# Substitutions in a minibinder against an archaeal AAA+ ATPase

The target was an AAA+ ATPase domain-containing protein from a Nitrososphaerales archaeon.

Target sequence: MPRLQIKDLFGKRVVITGEVGTGKTRLLSKLIDEAALAYDSKVAVLDLAPEVQINPNTTVGASVKTYCKHLNQVNYLRPKVIYAPRVQGRNKEEVLNLASKNASTIEPLLVSLTSTPPDILFIDDLTIYLQAGKIDLLTTLISKVRTFIATAYKGKVLLDDKGSGLSELEDNMLKYLLNDSKLNILEVPL

Starting binder sequence: QEFDFFELEKQYEDFEEEMKYLKSKGKINEKEVKKEYKKFFKKFGLNVEVKFSDDGKVRLPFQ

Folding the sequences together gives this model.
Amino acid sequence: MPRLQIKDLFGKRVVITGEVGTGKTRLLSKLIDEAALAYDSKVAVLDLAPEVQINPNTTVGASVKTYCKHLNQVNYLRPKVIYAPRVQGRNKEEVLNLASKNASTIEPLLVSLTSTPPDILFIDDLTIYLQAGKIDLLTTLISKVRTFIATAYKGKVLLDDKGSGLSELEDNMLKYLLNDSKLNILEVPL
Amino acid sequence: QEFDFFELEKQYEDFEEEMKYLKSKGKINEKEVKKEYKKFFKKFGLNVEVKFSDDGKVRLPFQ
Repeated sequence: MPRLQIKDLFGKRVVITGEVGTGKTRLLSKLIDEAALAYDSKVAVLDLAPEVQINPNTTVGASVKTYCKHLNQVNYLRPKVIYAPRVQGRNKEEVLNLASKNASTIEPLLVSLTSTPPDILFIDDLTIYLQAGKIDLLTTLISKVRTFIATAYKGKVLLDDKGSGLSELEDNMLKYLLNDSKLNILEVPL
Repeated sequence: QEFDFFELEKQYEDFEEEMKYLKSKGKINEKEVKKEYKKFFKKFGLNVEVKFSDDGKVRLPFQ
């Protein structure tokens, strides 16, 4: 796992990529805690990581809440509901519908953050918005933030999209974001 | 094995009941239960950590 420290990331834009189970959320959480403790900077965390209930007592998936110790010291934002479209969709229509619902619930938070930009913005998991979101809203927000650190899915385990095309769209949008010459985003693969 | 969330849900019910049964009989400890959880989810292509809370809930982060 790369040894990243928040002090080395100020003024930079970073997307941590990798397969499920490679430590993306754990690494992001470490950086969030470092940012929360170290400075009087305005820190915002947009938590988009799906948590899927298998039954009333068992939840699969991680969010930064699992690992962060100082989340109460940052502007923490999470939509009330976040789906895992490729997981929870039974067919291609449901996959696309769930991705669209995610985008709709996330957009107001992006607009709010754009209106009052933080000094440091964390997003876990950027990929959930890229599936059906408006890329221009996202790039506009990122352009207004000096320090940006996010996670994004890049793997094979969750690629079955039930024939919806969502996985290819998601990959194309991630590539588009990472290749934006104005944003200068550094990819950190895990 | 391809990831199938709905098949996972179905099989998980029986797996969870078996783990509860073995714990109630003292035949399996917490370390062994966590190992069995990891094996179960690995069948579906998922690498999970296993966290048990005091209220009996189970959280399975992907990392």

All structures and binding effects were computed rather than measured, with a model scoring each interface.

## 1. V58I/L60I

We begin on the binder's second strand. Val58 rested against target Thr58 and made backbone hydrogen bonds to target Asn57 and Thr59. Binder Leu60 continued that pairing with target Thr59 and Gly61, while packing against Thr58 and Val60.

The mutant scored level with the starting design, which remained the incumbent. Both isoleucines kept the backbone bonds, although Ile60 lost the contact with target Thr58. The paired strand apparently tolerated these similar aliphatic side chains.

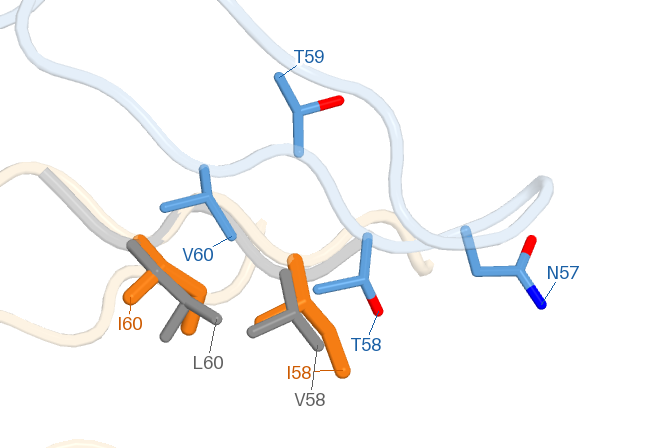
V58I/L60I, with old side chains in gray, new ones in orange, and target Asn57, Thr58, Thr59 and Val60 in blue. Here and below, any dashes link polar atoms that lie close in one sampled model; some don't hold up in repeat predictions, and the text doesn't count them.

## 2. E2Y/P61I

Binder Glu2, in the opening loop, sat near the like charge of target Asp160. Pro61, on the binder's second strand, only grazed target Gly61, Ala62, Thr66 and Tyr67.

The predicted effect was positive, and this mutant became the incumbent. Tyr2 packed against target Asp160, Ile61 met target Ala62, and binder Arg59 gained a hydrogen bond to the backbone of target Gly61. Relief of charge repulsion may have helped, as may replacing proline with a residue better suited to a strand. Neither substitution was tested alone.

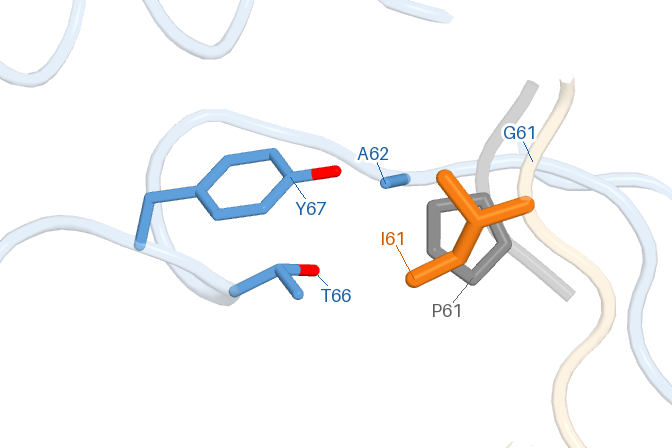
P61I beside target Gly61, Ala62, Thr66 and Tyr67.

## 3. Q63L

The binder's last residue, Gln63, lightly brushed target Val20, Gly21 and Thr22.

With leucine there, the mutant scored below the incumbent. Leu63 still hardly reached the target. Elsewhere, binder Glu16 lost its hydrogen bond to target Thr58, while binder Leu8 gained contact with target Ile54. Perhaps a hydrophobic side chain had too little to bury itself against, but the local contacts offered no clear explanation.

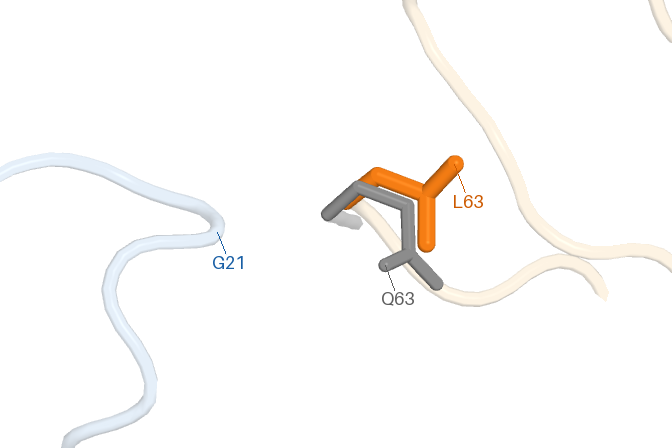
Q63L near target Gly21.

## 4. F41Y

Now to the binder's second helix, where Phe41 leaned on target Ile54. The substitution added a hydroxyl to its ring.

This was computed to be strongly unfavorable. The model could no longer place the binder with confidence, leaving no new contacts to interpret. One possibility is that the hydroxyl landed in a tight, nonpolar space without a hydrogen-bond partner.

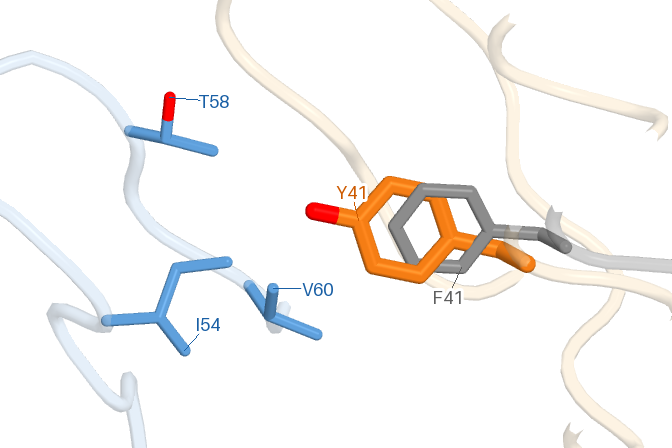
F41Y with target Ile54, Thr58 and Val60.

## 5. F5L/F62L

Here two binder rings gave way to leucine. Phe5, in the first helix, lay against target Val52, Ile54 and Val87. Phe62, on the second strand, covered target Val20 and Val60.

The pair was predicted to diminish binding. Leu5 kept target Val52 and Val87 but traded Ile54 for Gln88, while Leu62 kept the same partners. Neighboring binder Phe6 let go of target Gln88 and Gly89. The smaller side chains probably filled these hydrophobic patches less fully, though the cost could not be assigned to either.

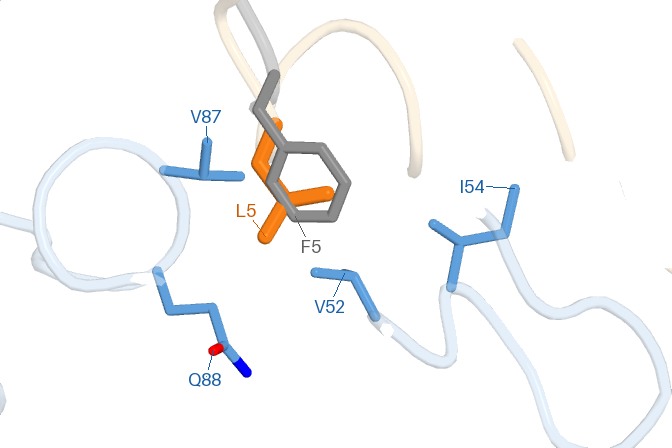
F5L among target Val52, Ile54, Val87 and Gln88.

## 6. F5L/G56Q

The same replacement of Phe5, on the target's Val52, Ile54 and Val87 patch, came with a substitution at binder Gly56, a second-strand residue that skimmed target Asn57.

This mutant was far inferior by the score. Leu5 scarcely reached target Ile54 and Val87, Gln56 found no lasting partner, and binder Phe41 came away from target Ile54. Glycine allows backbone shapes that glutamine resists, so the strand may have been strained, but G56Q was never isolated.

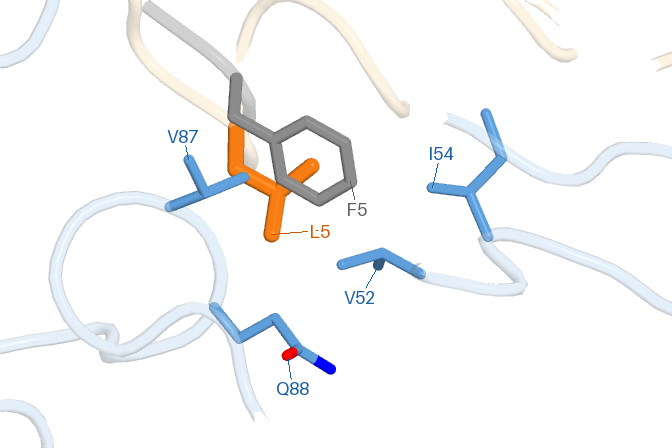
F5L facing target Val52, Ile54, Val87 and Gln88.

## 7. L60I

Next, binder Leu60 alone became isoleucine, in the incumbent carrying E2Y/P61I. The leucine had touched target Thr58 and Val60, with backbone bonds to Thr59 and Gly61.

The substitution was predicted to boost binding, and the incumbent now carried E2Y/L60I/P61I. Ile60 kept the backbone bonds and packed only on target Val60. Since no contact was gained, a plausible reason is the preference of β-branched residues for strands. The first mutant had included L60I without benefit, so either V58I or the different background may have masked it.

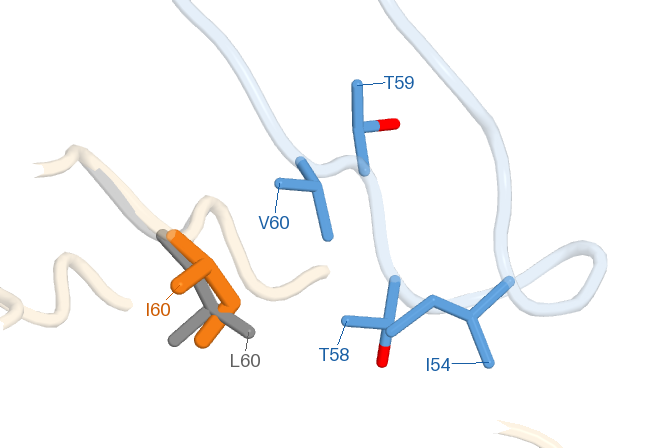
L60I alongside target Ile54, Thr58, Thr59 and Val60.

## 8. R59E

Next door, binder Arg59 formed a salt bridge with target Glu51 and a hydrogen bond to the backbone of target Gly61. Glutamate reversed its charge.

The predicted effect was strongly negative. Both interactions disappeared, Glu59 sat near target Glu51, and binder Ile61 lost touch with target Ala62. Turning an attraction into a repulsion was the likely cause.

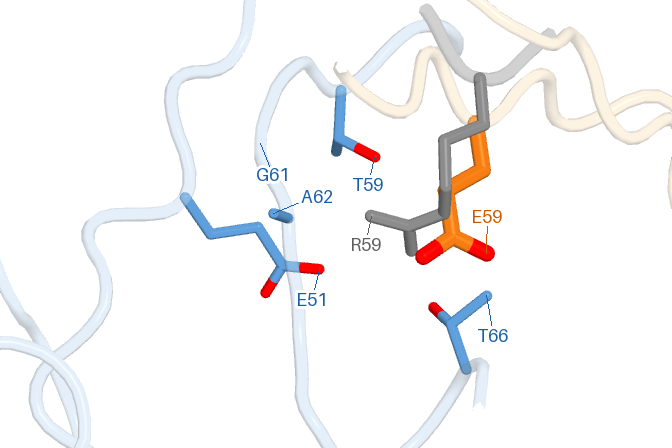
R59E with target Glu51, Thr59, Gly61, Ala62 and Thr66.

## 9. I60Y

Back at binder position 60, tyrosine replaced the isoleucine that rested on target Val60 and paired with the backbone of Thr59 and Gly61.

The mutant scored far below the incumbent, and no reliable bound arrangement emerged. Leucine and isoleucine had both fitted here, so a long ring with a polar tip was probably more than the site could accommodate.

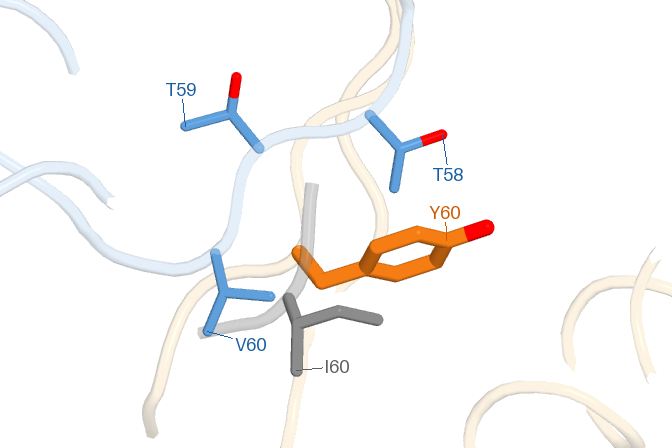
I60Y next to target Thr58, Thr59 and Val60.

## 10. V58Y/F62L

Both substitutions lay on the binder's second strand. Val58 had packed against target Thr58 while pairing with Asn57 and Thr59, and Phe62 had contacted target Val20 and Val60.

Together they were predicted to diminish binding sharply. Tyr58 held the backbone bonds but lost the packing on target Thr58, whereas Leu62 retained its partners. The salt bridge from binder Glu49 to target Arg26 also vanished, as did the contact of binder Phe3 with target Leu158. Tyrosine's bulk may have shifted the binder, although F62L could have shared the cost.

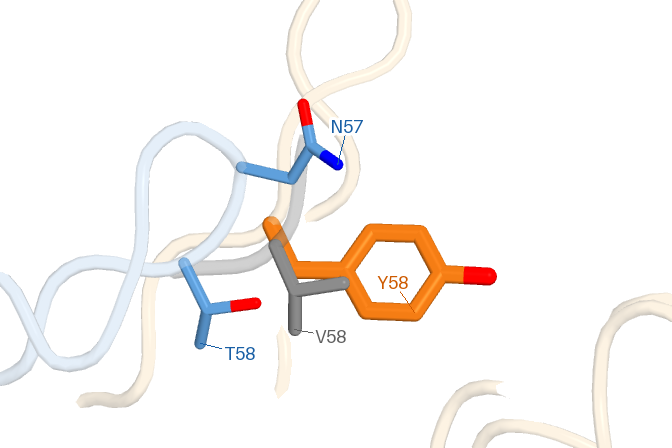
V58Y beside target Asn57 and Thr58.

## 11. F6Y

In the binder's first helix, Phe6 lay across target Gln88, Gly89 and Arg90.

Tyrosine at this position was computed to be unfavorable. It kept target Arg90 and reached Lys162, but left Gln88 and Gly89. The hydroxyl's need for water or a polar partner may have drawn the ring out of a snugger position.

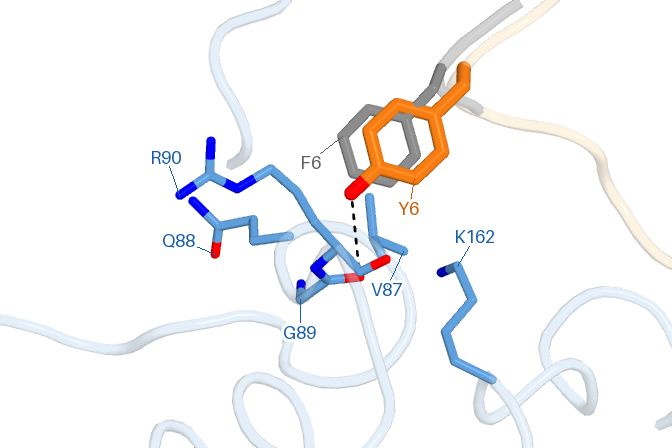
F6Y with target Val87, Gln88, Gly89, Arg90 and Lys162.

## 12. R59Y/I60L

This mutant replaced binder Arg59, the partner of target Glu51 and Gly61, and returned binder Ile60, which sat on target Val60, to leucine.

By the score, it was greatly inferior to the incumbent. Tyr59 packed against target Thr59 but made neither of arginine's polar interactions, and Leu60 regained target Thr58. Losing the salt bridge probably compounded the cost of undoing L60I.

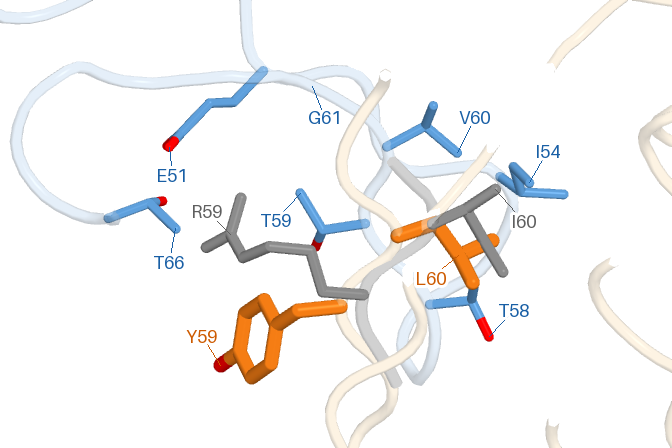
R59Y/I60L among target residues including Glu51, Thr58, Thr59, Val60 and Gly61.

## 13. K20V

Farther along the binder's first helix, Lys20 made only glancing contact with target Asn57.

Valine left the score essentially unchanged, and the incumbent stayed. Val20 had no persistent target contact. Binder Tyr2 picked up packing on target Asp160, and binder Phe3 a backbone bond to target Val157, without evident benefit. Position 20 seemed too peripheral to matter much.

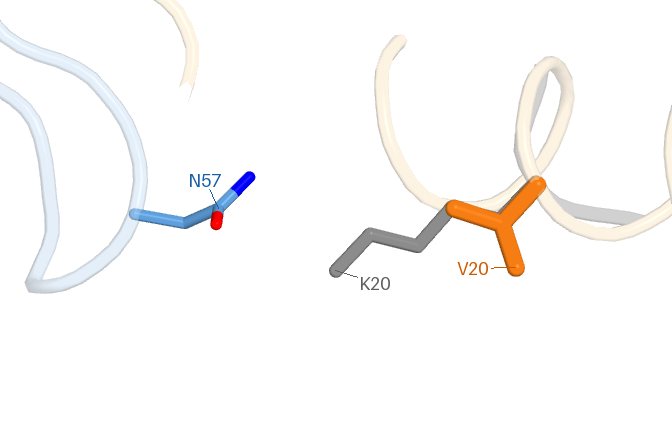
K20V near target Asn57.

## 14. R59Y

This time binder Arg59, with its bonds to target Glu51 and Gly61, became tyrosine while Ile60 stayed in place.

The predicted effect was negative. Tyr59 again settled on target Thr59, and new contacts from the binder's opening loop to target Val157, Leu159 and Asp160 did not compensate. The penalty was milder than for R59Y/I60L, supporting isoleucine at position 60. It was also milder than for R59E, plausibly because tyrosine removed the attraction without adding repulsion.

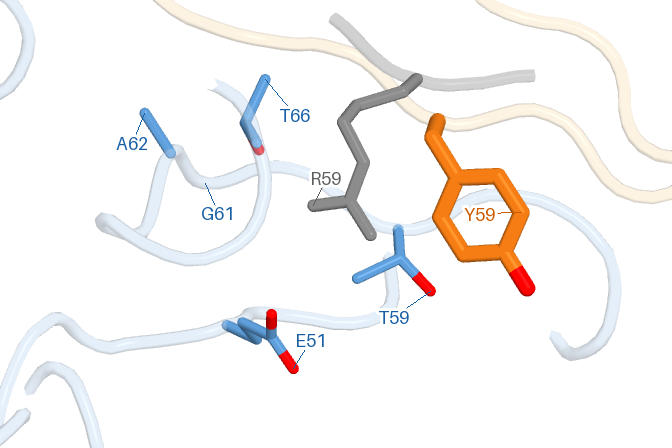
R59Y beside target Glu51, Thr59, Gly61, Ala62 and Thr66.

## 15. E9K/K57D

Here two binder charges were reversed. Glu9, in the first helix, lay against target Ile54, and Lys57, on the second strand, just brushed target Pro56 and Asn57.

The computed effect was neutral, so neither substitution was kept. Lys9 still packed on target Ile54, and Asp57 only grazed target Asn57. The contact at position 9 probably relied on the methylene groups that glutamate and lysine share.

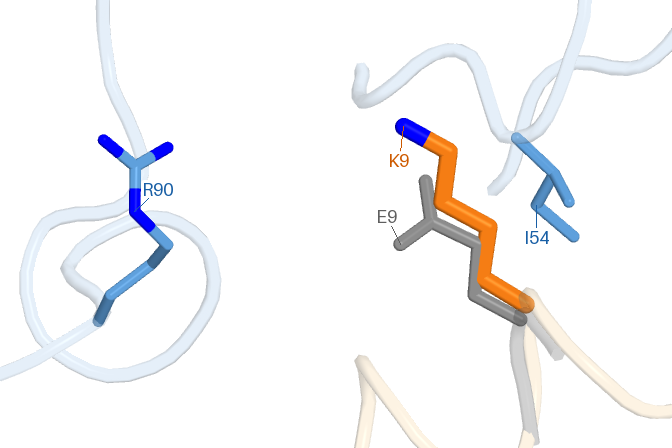
E9K with target Ile54 and Arg90.

## 16. D54P

Binder Asp54 sat in the loop between the strands, with no stable contact to the target.

The proline mutant scored on a par with the incumbent and was not adopted. Pro54 also stayed clear of the target, and the loop apparently accepted the more rigid backbone.

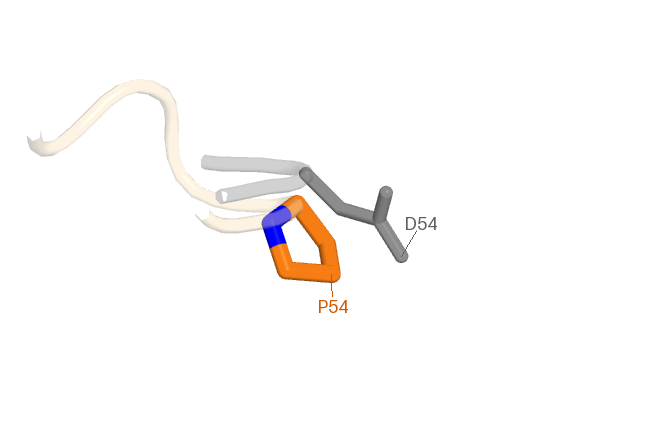
D54P, with no target residue close enough to be drawn.

## What the predictions favored

The best design overall was the seventh mutant, carrying E2Y/L60I/P61I. It scored far above the starting design, and its interface was predicted with confidence.

Final binder sequence: QYFDFFELEKQYEDFEEEMKYLKSKGKINEKEVKKEYKKFFKKFGLNVEVKFSDDGKVRIIFQ

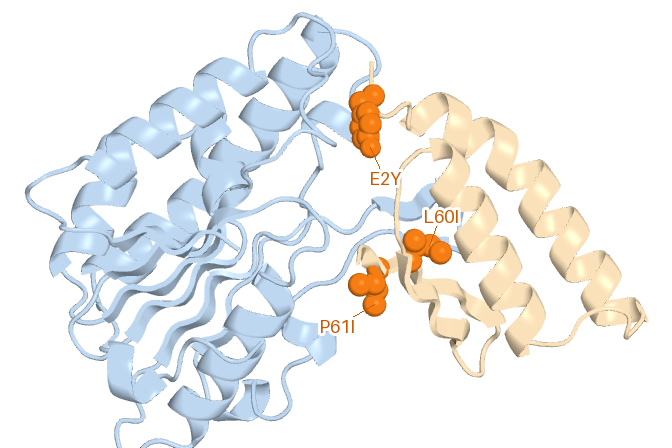
The final complex, with the target in pale blue, the binder in pale orange and the E2Y/L60I/P61I side chains as orange spheres.

The predictions favored a binder strand paired with the target's backbone from Asn57 to Gly61. Along that binder strand, they favored a compact aliphatic residue at 58, arginine at 59 to meet target Glu51, and isoleucine at 60 against target Val60. Binder Ile61 and Tyr2 helped as a pair, although only Ile61 kept its contact in the final model.

Around the strand, the preferred binder kept its phenylalanines: Phe5 and Phe41 at target Ile54, Phe6 across target Gln88 to Arg90, and Phe62 on target Val20 and Val60. The evidence for Phe5 and Phe62 came only from double mutants. Binder Tyr12 and Glu16 hydrogen-bonded to target Thr58, and binder Glu49 bridged to target Arg26, but these were never varied. Binder positions 9, 20, 54 and 57 tolerated the substitutions tried.

The changes to avoid in the binder, by these predictions, were an acid at 59, tyrosine at 6, 41, 59 or 60, and leucine at 63. Tyrosine at 58 and the loss of Gly56 were also suspect, though neither was tested alone.